The binding site on the abasic site processing protein poses a problem of mixed chemistry. Its strands and loops place aromatic and aliphatic side chains beside charged and polar groups, so a binder must cover oily surfaces without leaving buried polar atoms unpaired. Here an 84-residue helical minibinder is changed in successive trials, each compared with the best design so far, called the template. Every structure and binding effect is a computer prediction, not a measurement.

Target sequence: MCKRFSLSADLDEVRDHFGIQRVMYYYKTRYNMSPTQHVPIVLHQDGERVLDEFRWGFIPYWGKDCVNADLNTVRVNPSYRKMAETRRCIIPCNGFYYWRKLGKRMCAVRVVLPEQKMFAVAGLYEIWQDSRKEPLRTCTMMTVQANTDIREFDSRMPAILEADQIDSWLDPSIQNIDELLPLLRTYEQGGMSIYPVTPLVANDEHDSRECIQEMDLQWSWIKP

Starting binder, the first template: NEELSEEDEKIVKEVQKLLIKFAKKRGYKLEKAYREFYRDFFEFVAENDRKILKKLLKYGKKGDEEAFFDLAEEHFDDFLEYLQ

Residues belong to the binder unless identified as the target's.

## Trial 1: Y28M

Q: What does Y28M do in the loop after helix 1?

A: Predicted binding is greatly reduced. Tyr28 rests against the target's Thr36, Tyr61 and Cys66, whereas the methionine variant has no reliable docked position. In this template, a flexible chain may be a poor substitute for the rigid ring.

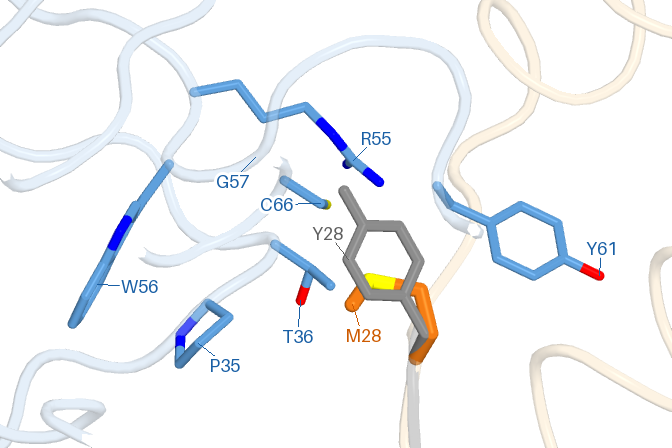
Y28M laid onto the earlier pose near target Thr36, Tyr61 and Cys66, with the old side chain gray, the new one orange and target residues blue. The close-ups each come from a single predicted structure, whose polar contacts are dashed; a bond that most other predictions lack is treated as absent in the text.

## Trial 2: F76A and L80V

Q: How do F76A and L80V, both in helix 4, fare?

A: The variant is expected to be a much weaker binder. Phe76 covers the target's Ile59, Pro60 and Trp62, and Leu80 meets its Trp128. Shrinking both leaves the docking uncertain, probably through lost hydrophobic burial, though their shares cannot be separated.

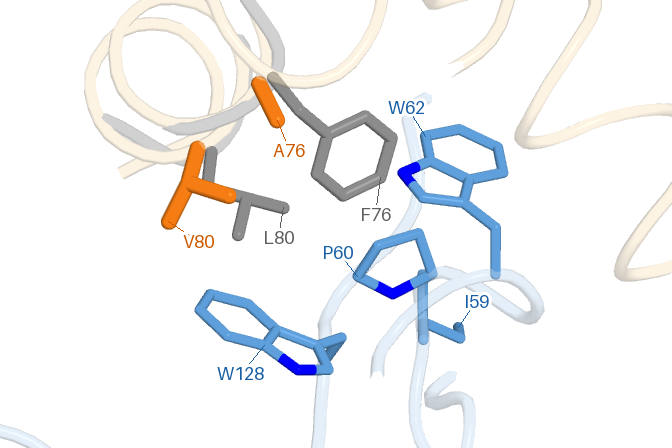
F76A and L80V laid onto the earlier pose, with target Ile59, Pro60, Trp62 and Trp128.

## Trial 3: L19Q and L30I

Q: What follows from L19Q in helix 1 with L30I in the loop?

A: Predicted binding falls sharply. Both leucines touch the target's Tyr61, and Leu19 also reaches its Trp62. No dependable pose remains. Burying a polar amide or altering the loop's side-chain branching could each be responsible.

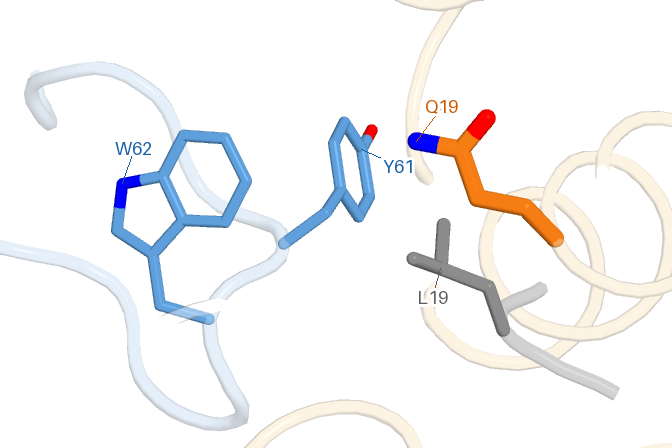
L19Q with target Tyr61 and Trp62.

## Trial 4: F69H

Q: What does F69H do in helix 4?

A: Predicted binding is improved, and this becomes the template. His69 keeps phenylalanine's packing against the target's Tyr61 and Trp62 and adds a hydrogen bond to that tyrosine. A ring with polar nitrogens plausibly suits a partner that is itself both aromatic and polar.

Nearby, Arg26 gains contact with target Tyr61 and Tyr28 with target Val67. Leu19 leaves target Trp62, while Leu30's packing and Ala23's backbone hydrogen bond to target Tyr61 disappear.

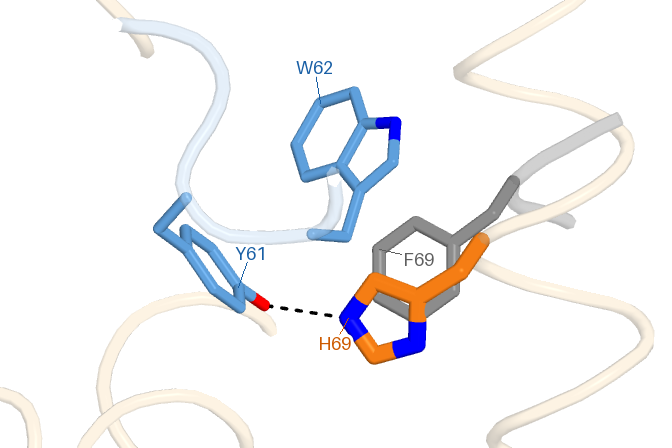
F69H with target Tyr61 and Trp62.

## Trial 5: Y34W

Q: How does Y34W in helix 2 affect the design?

A: It is expected to be a weaker binder. Either ring lies against the target's Arg55, Ile59, Leu136 and Thr138, and Leu83 gains a contact with target Ser131. The contacts do not explain the loss; the larger indole may fit less comfortably.

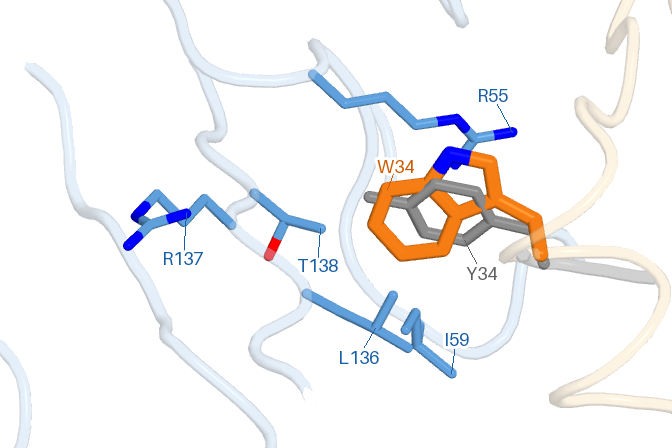
Y34W with target Arg55, Ile59, Leu136 and Thr138.

## Trial 6: R35K

Q: What comes of R35K, also in helix 2?

A: Predicted binding is essentially unchanged, and the template keeps Arg35. Neither side chain touches the target consistently, and the positive charge is preserved.

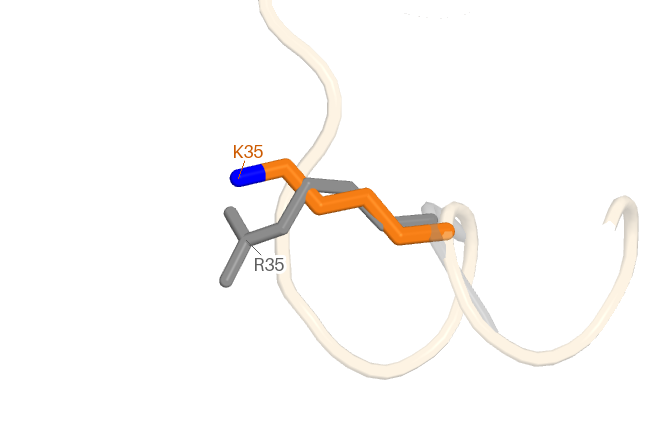
R35K, with no target residue near enough to draw.

## Trial 7: L19F

Q: What does L19F do in helix 1?

A: A far weaker binder is expected. Phe19 still touches the target's Tyr61 and adds its Trp62, but the hydrogen bond from position 19's backbone to that tyrosine is lost. The bulkier ring may disturb the spacing this bond needs.

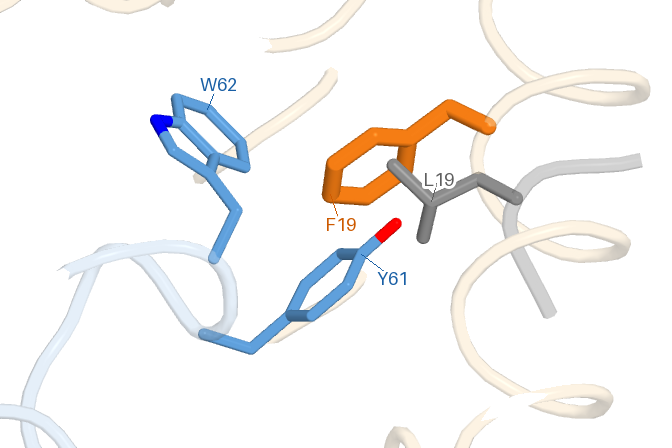
L19F with target Tyr61 and Trp62.

## Trial 8: Y28M and A33P

Q: What happens with Y28M in the loop and A33P in helix 2?

A: The variant is expected to be a stronger binder, and both changes enter the template. Like Tyr28, Met28 touches the target's Thr36, Tyr61 and Val67, but it exchanges target Pro35 for Cys66. Lys29 gains contact with target Thr36. Position 33 only grazes target Leu136, before and after.

Proline might stiffen the backbone near the loop, helping methionine settle. However, His69 is also new since Y28M fared poorly in trial 1, so neither change can take sole credit.

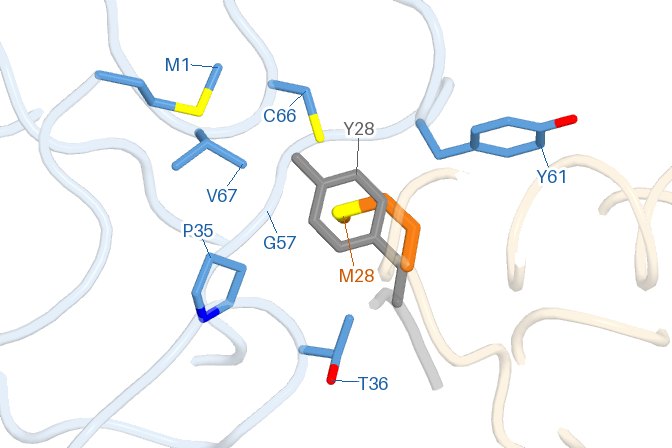
Y28M with target Pro35, Thr36, Tyr61, Cys66 and Val67.

## Trial 9: R26K

Q: How does R26K in helix 1 fare?

A: Predicted binding stays about level, so Arg26 remains. Both long side chains lean on the target's Tyr61. Elsewhere, Asp40 trades a hydrogen bond to target Ser131 for a salt bridge with target Lys133, and Phe37 loses contact with target Asp130.

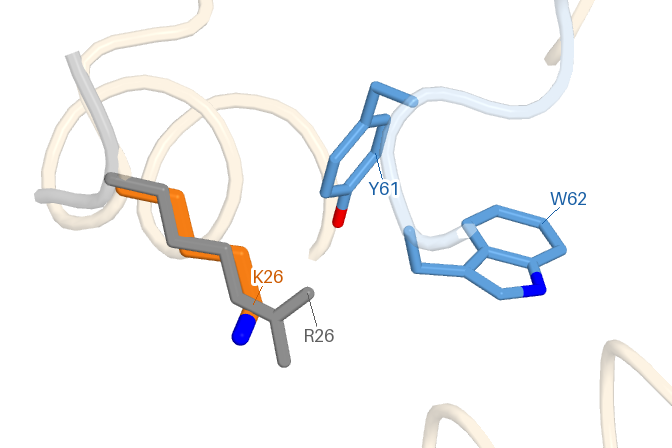
R26K with target Tyr61 and Trp62.

## Trial 10: M28T and L83H

Q: What do M28T in the loop and L83H in helix 4 do?

A: Predicted binding is reduced. Of Met28's target partners, Thr28 keeps only Tyr61, and Lys29 loses target Thr36. His83 gives up leucine's faint touch on target Gln129. Threonine's short reach seems the likelier cause, though it is not tested alone.

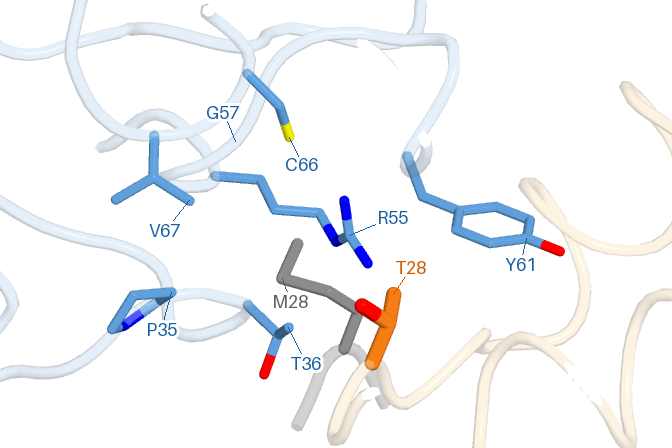
M28T with target Thr36, Tyr61, Cys66 and Val67.

## Trial 11: A72G and L83A

Q: What results from A72G and L83A in helix 4?

A: The design is expected to bind much more weakly. Ala72 sits against the target's Trp62, which Gly72 scarcely reaches. Ala83 forms a backbone-to-backbone hydrogen bond with target Gln129, but the binder shifts. Despite some new packing, Leu19 loses its hydrogen bond, and Met28 leaves target Thr36 and Val67. Glycine may both open a gap and loosen the helix, although L83A could contribute.

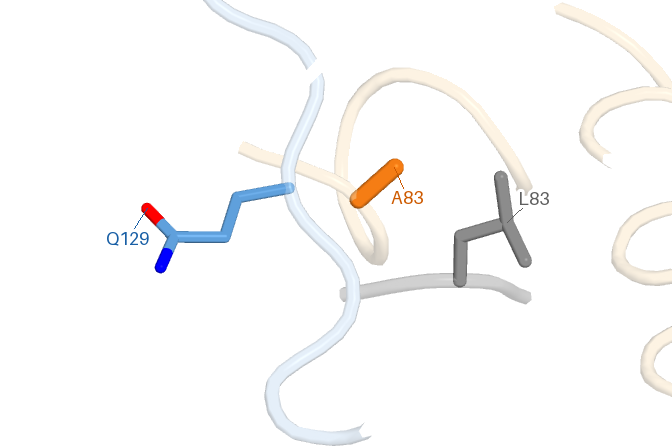
L83A with target Gln129.

## Trial 12: H69F and L80Y

Q: How do H69F and L80Y in helix 4 fare together?

A: Predicted binding drops steeply. The binder moves, position 69 loses the target's Tyr61 and Trp62, and position 80 loses its Trp128. The starting design docks at this site with Phe69, so tyrosine's bulk at 80 is a suspect, but the pairing leaves this unproven.

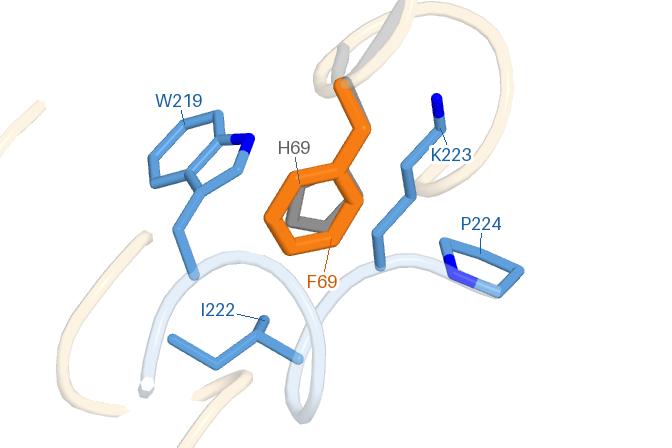
H69F, with the old binder laid onto the new pose, and target Trp219, Ile222, Lys223 and Pro224.

## Trial 13: R26D

Q: What does the charge reversal R26D do in helix 1?

A: Predicted binding hardly moves, and the template stands. The shorter Asp26 only brushes the target's Tyr61, while Leu19 regains its Trp62. Together with R26K, this suggests that neither charge nor length matters much here.

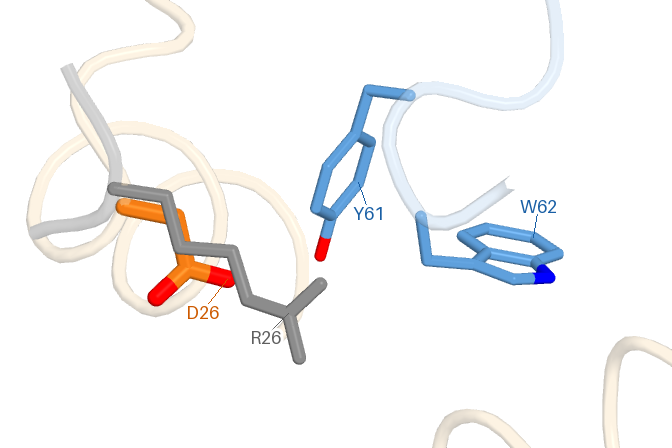
R26D with target Tyr61 and Trp62.

## Trial 14: A23F

Q: What is the effect of A23F in helix 1?

A: Predicted binding is heavily reduced. Phe23 touches the target's Tyr61 as alanine does, but Leu19's backbone hydrogen bond to it disappears. Met28 loses target Val67, and Lys29 loses target Thr36. The large ring probably wedges the surfaces apart.

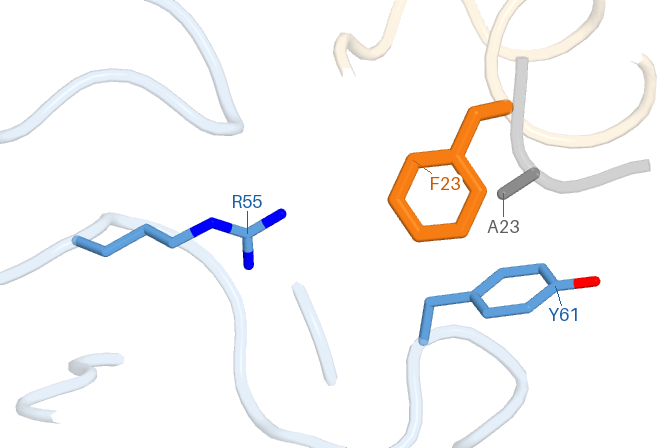
A23F with target Arg55 and Tyr61.

## Trial 15: A23S

Q: And A23S, at the same position?

A: Binding is predicted to be much the same, and Ala23 stays. Ser23 maintains contact with the target's Tyr61, and only Lys29's contact with target Thr36 goes. Size appears to matter more here than polarity.

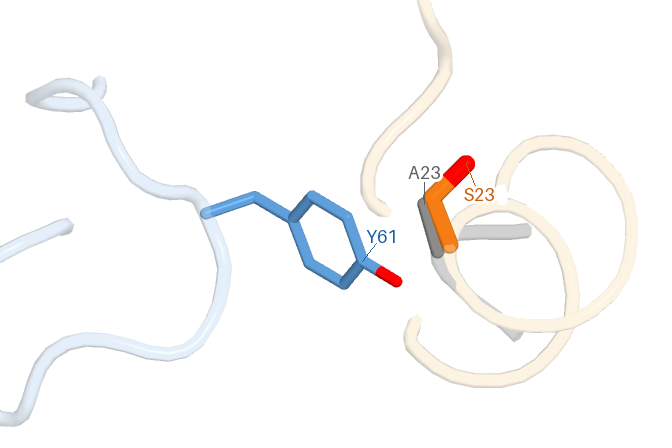
A23S with target Tyr61.

## Trial 16: L30W

Q: What does L30W do in the loop?

A: The variant is expected to be a much weaker binder. Leu30 just skims the target's Arg55, whereas Trp30 presses on its Tyr61. Several contacts appear elsewhere, but Phe37 loses target Trp128 and Lys29 loses target Thr36. The indole may crowd the interface, so added contact need not mean better fit.

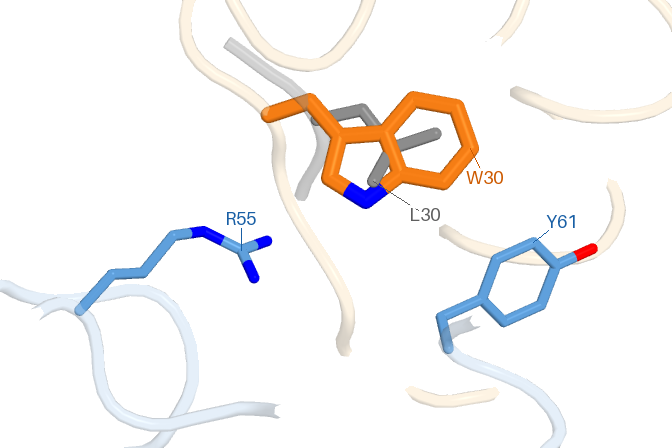
L30W with target Arg55 and Tyr61.

## What this target wants

The best design is the template from trial 8, carrying Y28M, A33P and F69H. It is expected to be a much stronger binder than the start, with a confidently modelled interface.

Final binder: NEELSEEDEKIVKEVQKLLIKFAKKRGMKLEKPYREFYRDFFEFVAENDRKILKKLLKYGKKGDEEAFHDLAEEHFDDFLEYLQ

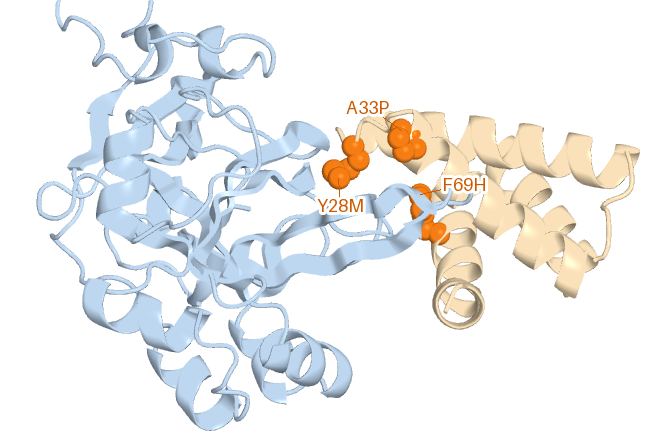
The final complex, with the target pale blue, the binder pale orange and side chains that differ from the start as orange spheres.

The predictions favor a close fit around the target's Tyr61 and Trp62: leucine at 19 with its backbone hydrogen bond, a small residue at 23, and a hydrogen-bonding histidine at 69. They favor methionine's long hydrophobic reach at 28, at least alongside Pro33 and His69.

In the model, Tyr34, Phe37, Tyr38 and Phe76 surround the target's Ile59, while Ala72 meets its Trp62 and Leu80 its Trp128. Polar links join Glu31 to target Arg55, Asp40 to target Ser131, and Glu73 to target Trp62. These three, Phe37 and Tyr38 are never varied, so their importance is inferred from structure alone.

Position 26 tolerates either charge, and 35 accepts lysine. The predictions argue against large rings at 19, 23 and 30, and against tryptophan at 34. Less certainly, because the evidence comes from paired changes, they discourage shortening 28, 72 or 76 and resizing 80.